# Nanobody changes against PilH

The target is PilH, a twitching motility response regulator from an unclassified Massilia.

Target sequence: MASQKILVVDDSASQRMLVAALLTQEGHQVIMACDGEEAVRLSKSELPDLIIMDIVMPGLNGFQATRAITSDEATWHIPVILLTSKDMDSDRVWALRQGATAFMNKPLNHSALLELVNTLA

Starting nanobody, numbered sequentially: QVQLVESGGGLVQAGGSLRLSCAASGFDIELGLAAWYRQAPGKEREWVAAISVFNGVIKYADSVKGRFTISRDNAKNTVYLQMNSLKPEDTAVYYCYVFYSGAYWGQGTQVTVSA

Here is the predicted structure of the unmutated complex.
């Protein structure tokens, strides 16, 4: 399994650290952001291999941040996994139309997340 | 309920071709991230190819680049793996993987490449 540089974005410190711990345990380098604006900025400055992003955040939310990343010529190629506690199909289609690579419901299935990360490497 | 059914495996001579199919039910394949994995005897399951949602990114493992092609037919709700220039080291059980809200795996199809 190849080590990747992964940007984890969540305004909840506990959720952010949970995802980061899972990925670090698998040998990945993890960068963290606490909001959508920081996510967009770090995507450009750090050029991660993959972004895992919560949708519901104050200010620039996960949908808006994904659109910003996927519309920028410097970062459009970076796969984005969006996380949500909602389970509506309309949110899934909308997330994917913003350019997200995948859409995942909380609570996270840890093995499913790790398999998805491996598939996107 | 999401279901994945693989088909198209078999025995083929080195240099030959096979086309694997993964028919999905319970969701639109266009909305899923799809991949093929394989597992040779005595080895761990390894990633082979992936195709993301909405005609997005397509990626291949180095060992199969230029020989294998992953594709999707949304009308048939099916993902394909076209395998050309097959080698004995391609012998394995091939598994369809789809991520659609969660991870789903098919039961696998055997591919055997004789020298």
């Amino acid at each position: 399994m190849a080590s990747q540089k992964i940007l984890v974005v969540d305004d909840s410190a506990s959720q952010r650290m949970l995802v980061a711990a899972l990925l670090t345990q698998e040998g990945h380098q993890v960068i963290m952001a606490c909001d959508g604006e920081e996510a967009v900025r770090l995507s450009k400055s750090e050029l991660p291999d993959l972004i895992i992003m919560d949708i519901v955040m104050p200010g620039l939310n996960g949908f808006q941040a994904t659109r910003a990343i996927t519309s920028d010529e410097a970062t459009w190629h970076i796969p984005v996994i969006l996380l949500t506690s909602k389970d509506m199909d309309s949110d899934r289609v909308w997330a994917l139309r913003q350019g997200a690579t995948a859409f995942m419901n909380k609570p996270l299935n840890h093995s499913a997340l790790l398999e998805l990360v491996n598939t996107l490497a | 309920q999401v279901q994945l059914v693989e088909s198209g495996g078999g025995l083929v001579q080195a240099g030959g071709s096979l086309r694997l199919s993964c028919a999905a039910s319970g969701f639109d394949i266009e909305l899923g991230l799809a991949a093929w994995y394989r597992q040779a005897p005595g080895k761990e399951r390894e990633w082979v190819a992936a195709i993301s949602v909405f005609n997005g990114v397509i990626k291949y493992a180095d060992s199969v680049k230029g020989r294998f092609t992953i594709s999707r037919d949304n009308a048939k709700n099916t993902v394909y793996l076209q395998m050309n220039s097959l080698k004995p080291e391609d012998t394995a059980v091939y598994y369809c993987y789809v991520f659609y809200s969660g991870a789903y795996w098919g039961q696998g199809t055997q591919v055997t490449v004789s020298a």

Every structure and binding effect described here is computed, not measured.

## Alanine 103 to serine

Would this mutant be predicted to lose grip on the target?

No, its predicted grip tightens greatly. The starting binder has no reliable placement, whereas Ser103 in CDR3 rests against the target's Ala112 and hydrogen-bonds to Glu115. The added hydroxyl probably anchors the loop. This mutant becomes the running best.

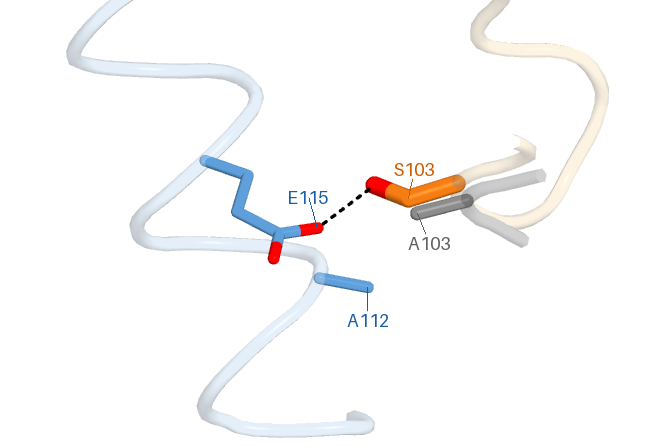
Alanine 103 to serine near Ala112 and Glu115, with the old side chain gray, the new orange and target residues blue. Throughout, dashed lines are the polar contacts of just the one model drawn; the text counts only contacts that most of the models share.

## Leucine 33 to valine

Does this change give better predicted affinity than the running best has?

Yes, and it is kept. In CDR1, leucine lies against the target's Thr119 and Leu120, while valine meets Leu116 and Leu120. The shorter side chain may fit this hydrophobic helix face better, outweighing contacts lost by the binder's Trp47, Ser101 and Trp105.

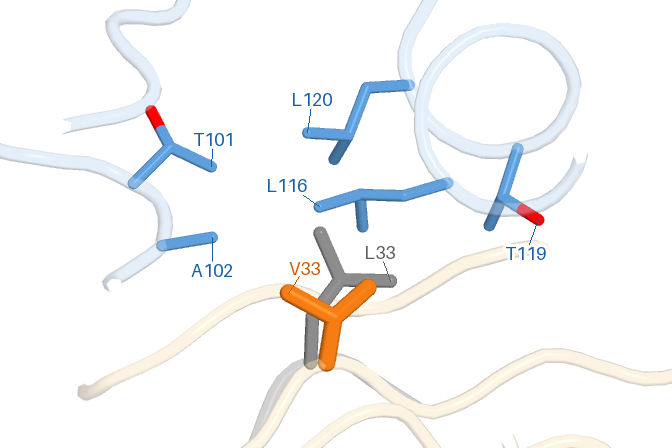
Leucine 33 to valine near target Leu116, Thr119 and Leu120.

## Valine 53 to phenylalanine, tyrosine 97 to leucine, tyrosine 100 to glutamate

How do these changes affect predicted binding?

Unfavourably: predicted binding suffers, and the pose shifts. Phe53 in CDR2 only grazes the target's Leu96, which valine packs against. In CDR3, Leu97 gives up tyrosine's close fit with the target's Glu115 and Thr119 and its hydrogen bond to the Leu116 backbone. These losses seem to outweigh Glu100's new salt bridge to the target's Arg92.

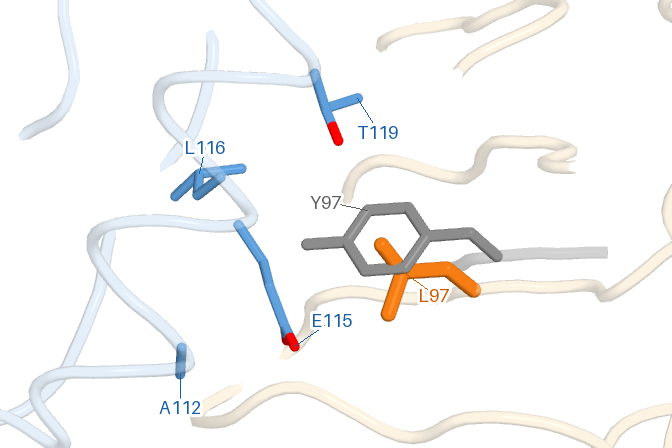
Tyrosine 97 to leucine near target Glu115, Leu116 and Thr119.

## Serine 101 to asparagine

Is this mutant predicted to be affinity-enhancing, affinity-reducing or neutral?

Neutral, so it is not kept. In CDR3, serine brushes the target's Arg92, while the longer asparagine reaches Asn105 and hydrogen-bonds to its backbone. That bond may merely replace one to water.

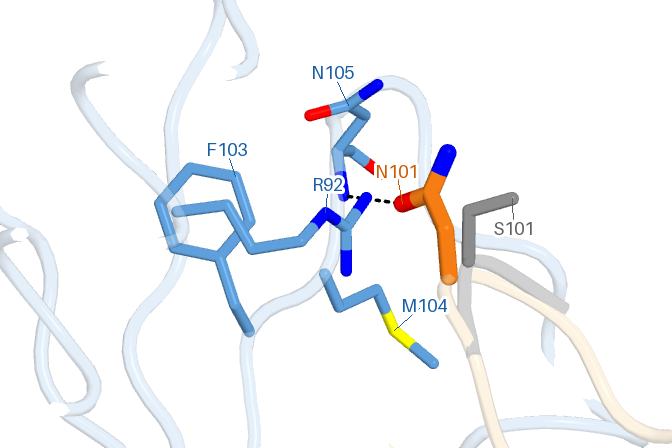
Serine 101 to asparagine near target Arg92 and Asn105.

## Leucine 31 to aspartate, serine 52 to glutamine, serine 103 to valine

If made, would this mutant be expected to lose grip?

Yes, its predicted grip loosens sharply, leaving no reliable pose. Asp31 puts a charge where CDR1 meets the target's hydrophobic Leu96, Gln52 enlarges a CDR2 residue beside the target's Thr101, and Val103 lacks the hydroxyl that bonds to the target's Glu115. Any could be responsible.

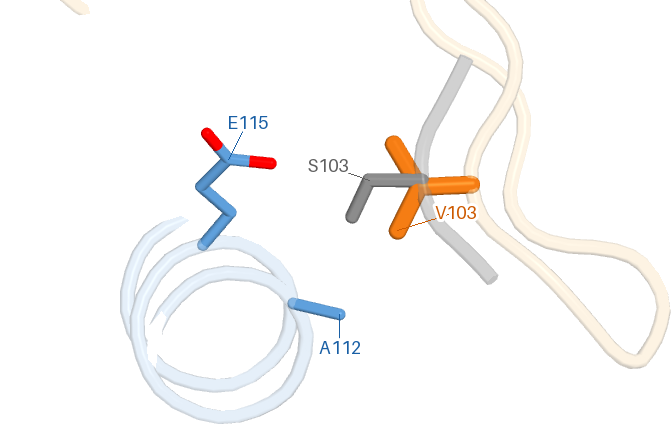
Serine 103 to valine near target Ala112 and Glu115.

## Alanine 50 to glutamine, tyrosine 97 to aspartate, tyrosine 100 to phenylalanine

Is this mutant's predicted affinity better than the running best's?

No, it is far poorer, with no dependable placement. Asp97 replaces a well-packed ring with a charge that may repel the target's Glu115. Gln50 adds bulk to CDR2 near the target's Thr119, and Phe100 removes a hydroxyl near the target's Arg92.

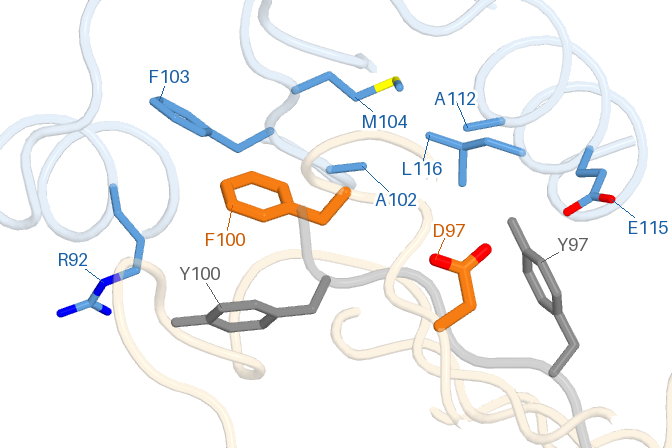
Tyrosine 100 to phenylalanine and tyrosine 97 to aspartate near target Arg92, Glu115 and Leu116.

## Phenylalanine 99 to proline

What is the predicted effect on binding?

Strongly unfavourable: the model no longer settles on a pose. Phe99 in CDR3 lies against the target's Met104 and Leu116. Proline probably cannot fill that hydrophobic space, and may also distort the loop.

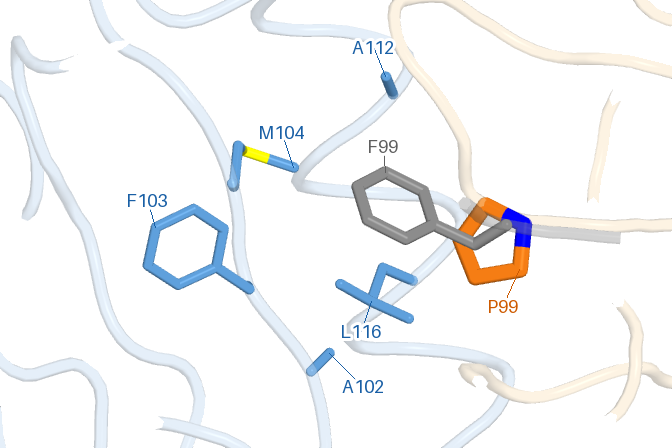
Phenylalanine 99 to proline, overlaid on the earlier pose, near target Met104 and Leu116.

## Valine 57 to arginine

Does this change enhance predicted affinity, reduce it or leave it alone?

It leaves it about the same and is not kept. Valine in CDR2 makes no lasting contact, while arginine hydrogen-bonds to the backbone of the target's Trp76 and His77. Pinning down a flexible side chain may cost what those bonds provide.

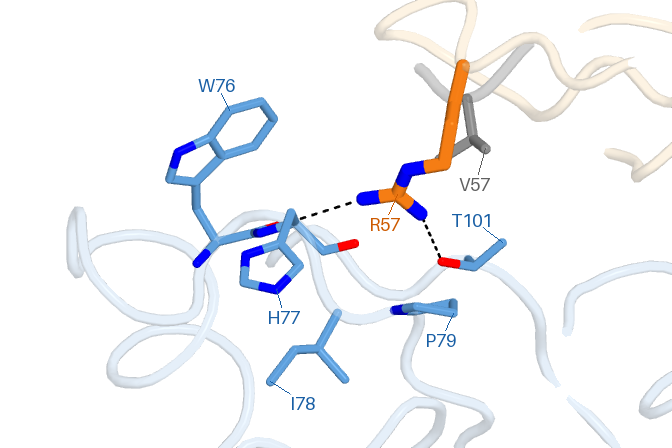
Valine 57 to arginine near target Trp76 and His77.

## Phenylalanine 99 to tyrosine, tyrosine 100 to glutamine, serine 103 to glutamate

Would this mutant's modelled grip weaken?

Yes, greatly, and no trustworthy pose remains. Tyr99 brings a hydroxyl to the target's hydrophobic Met104 and Leu116, Gln100 removes the ring beside Arg92, and Glu103 sets like charges together at Glu115. Each plausibly contributes.

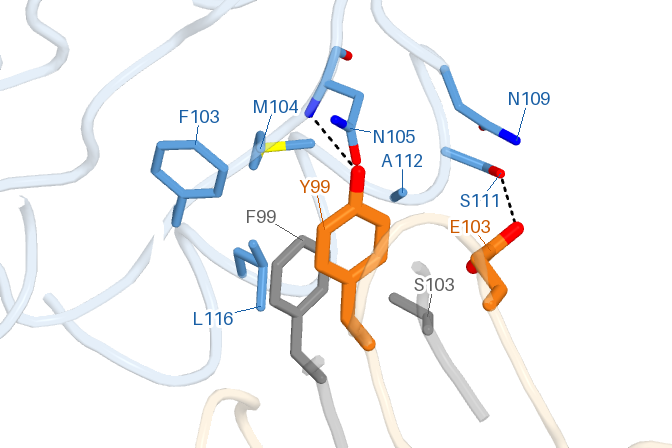
Phenylalanine 99 to tyrosine and serine 103 to glutamate near target Met104, Ala112 and Leu116.

## Phenylalanine 54 to arginine, phenylalanine 99 to leucine, tyrosine 100 to phenylalanine

Does this mutant beat the running best in predicted affinity?

No, it falls far short and cannot be placed reliably. Arg54 in CDR2 trades a ring on the target's Leu96 for a charge, and Leu99 offers the target's Met104 and Leu116 less surface. Phe100 keeps its ring, and its own effect is unknown.

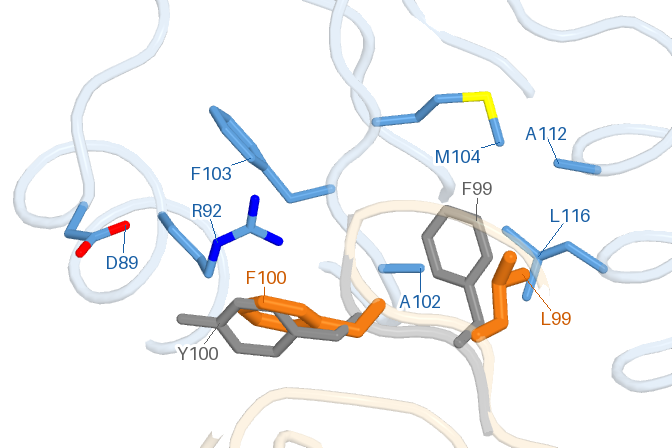
Phenylalanine 99 to leucine and tyrosine 100 to phenylalanine, overlaid on the earlier pose, near target Arg92, Met104 and Leu116.

## Glycine 102 to asparagine

How does predicted binding respond?

It is essentially unaltered, so glycine stays. This CDR3 position goes from no lasting contact to skimming the target's Asn109 and Ala112. The binder's Ser103 and Trp105 gain hydrogen bonds, without evident benefit.

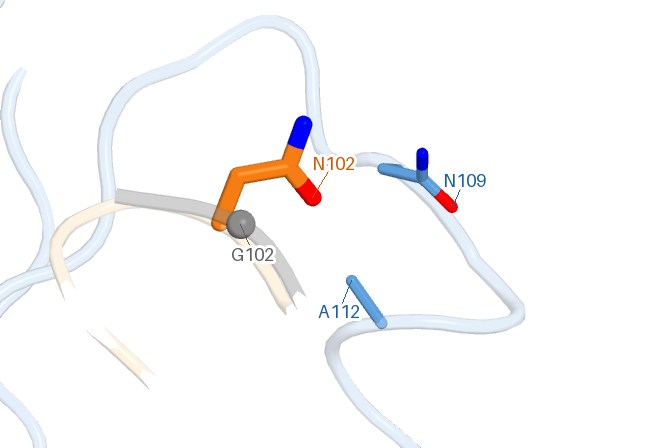
Glycine 102 to asparagine near target Asn109 and Ala112.

## Phenylalanine 54 to aspartate, phenylalanine 99 to tryptophan, serine 103 to tyrosine

Is this mutant predicted to enhance affinity, reduce it or be neutral?

It reduces predicted affinity severely, with no settled pose. Asp54 removes hydrophobic packing on the target's Leu96, while the larger Trp99 and Tyr103 may crowd the target's Met104, Leu116 and Ala112.

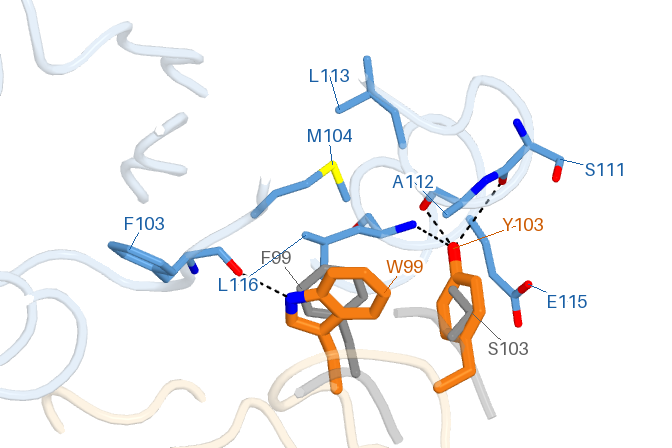
Phenylalanine 99 to tryptophan and serine 103 to tyrosine near target Met104, Ala112 and Leu116.

## Glycine 32 to serine, serine 52 to valine, valine 57 to arginine

Would this mutant be expected to lose grip?

No, its predicted grip tightens, and it becomes the running best. Val52 sits snugly on the target's Thr101, which serine only brushes. Arg57 leans on the target's His77 and bonds to its backbone. Ser32, like glycine, makes no lasting contact, but might stiffen CDR1. The binder's Leu31 and Ser101 also engage the target's Arg92, and its Ser103 bonds to the Ala112 backbone.

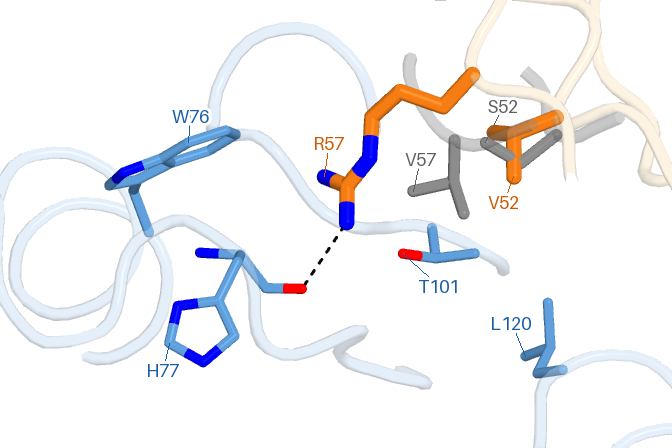
Valine 57 to arginine and serine 52 to valine near target His77 and Thr101.

## Arginine 57 to valine

Does this reversal improve on the running best's predicted affinity?

No, it is about equal, and arginine stays. The contacts with the target's His77 vanish at no clear cost, so the preceding gain probably comes from the binder's Val52, Ser32 or both.

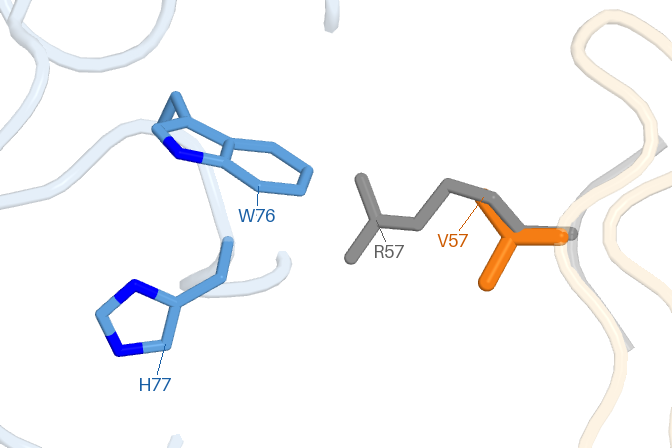
Arginine 57 to valine near target Trp76 and His77.

## Alanine 35 to tryptophan, tyrosine 97 to threonine, serine 101 to threonine

What do these changes do to predicted binding?

It suffers heavily, and the placement becomes uncertain. Trp35 in CDR1 may be too bulky beside the target's Thr119, and Thr97 is probably too short to copy tyrosine's bond to the target's Leu116. The binder's Thr101 retains a hydroxyl that could still meet the target's Arg92.

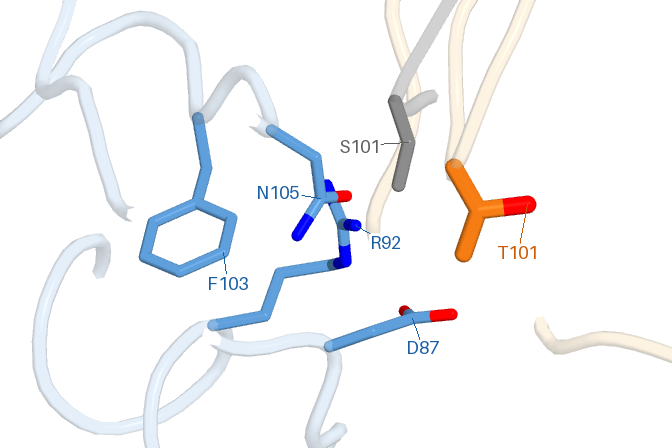
Serine 101 to threonine near target Arg92 and Asn105.

## Tyrosine 100 to phenylalanine, serine 101 to glycine, serine 103 to methionine

Is the predicted effect affinity-enhancing, affinity-reducing or neutral?

Strongly affinity-reducing, with no credible pose. All three CDR3 positions lose hydroxyls, including those that bond to the target's Arg92 (from Ser101) and Glu115 (from Ser103). Met103 may also crowd the target's Ala112.

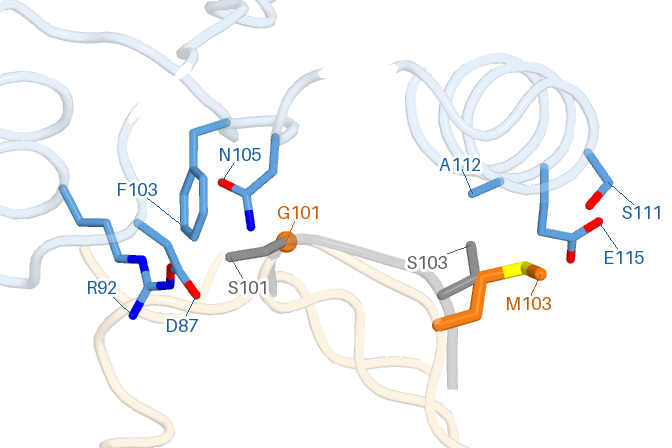
Serine 103 to methionine and serine 101 to glycine near target Arg92, Ala112 and Glu115.

## Valine 52 to threonine, isoleucine 58 to threonine, serine 101 to asparagine

Would this mutant's predicted grip loosen?

No, it stays about the same, and the changes are not kept. Thr52, shaped like valine, still rests on the target's Thr101, and position 58 in CDR2 remains out of steady contact. Asn101 swaps a bond to the target's Arg92 for one to the Asn105 backbone, while the binder's Ser103 loses its bond to the target's Ala112.

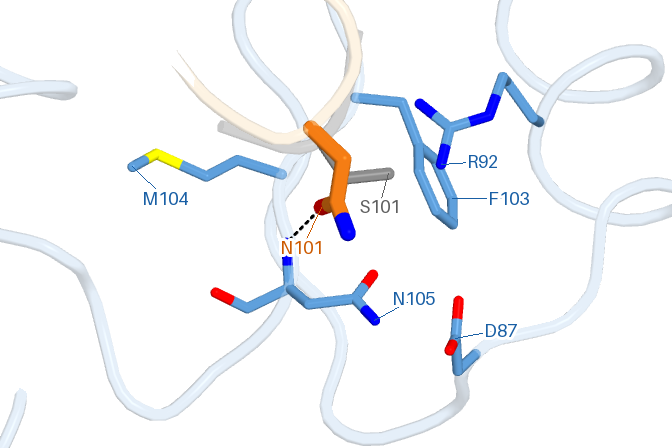
Serine 101 to asparagine near target Arg92 and Asn105.

## What this target wants

The best design carries Ser32, Val33, Val52, Arg57 and Ser103, and is predicted to bind far better than the start, with a well-defined interface.

Final sequence: QVQLVESGGGLVQAGGSLRLSCAASGFDIELSVAAWYRQAPGKEREWVAAIVVFNGRIKYADSVKGRFTISRDNAKNTVYLQMNSLKPEDTAVYYCYVFYSGSYWGQGTQVTVSA

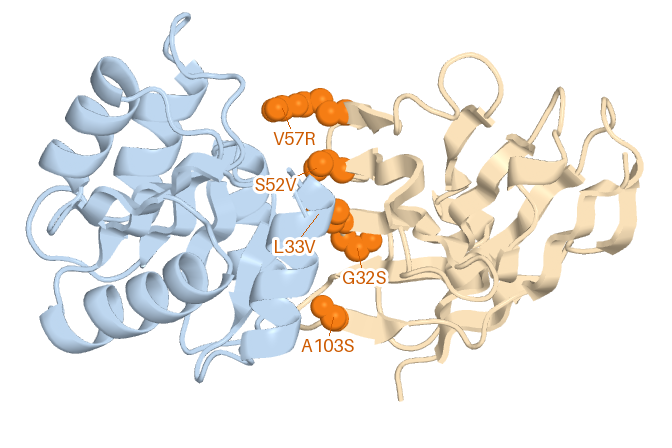
The final complex, with the target pale blue, the binder pale orange and changed side chains as orange spheres.

The predictions favor hydrophobic cover for the target's Leu96, Met104, Leu116 and Leu120, supplied by the binder's Leu31, Val33, Phe54 and Phe99. Along the target's helix from Ala112 to Thr119, they favor hydrogen bonds from the binder's small Ser103 and aromatic Tyr97, supported by framework Tyr37 and Trp105. The binder's Tyr100 rests on the target's Arg92, and a small branched residue appears to suit binder position 52. Binder positions 57, 58, 101 and 102 tolerate some variation, and extra hydrogen bonds there bring no clear gain.

The predictions argue against proline at binder position 99 and a return to alanine at 103. Less certainly, since these changes come only in groups, they discourage removing the binder's Tyr97, enlarging its Ser103, or placing charges against the target's Leu96 and acids beside its Glu115.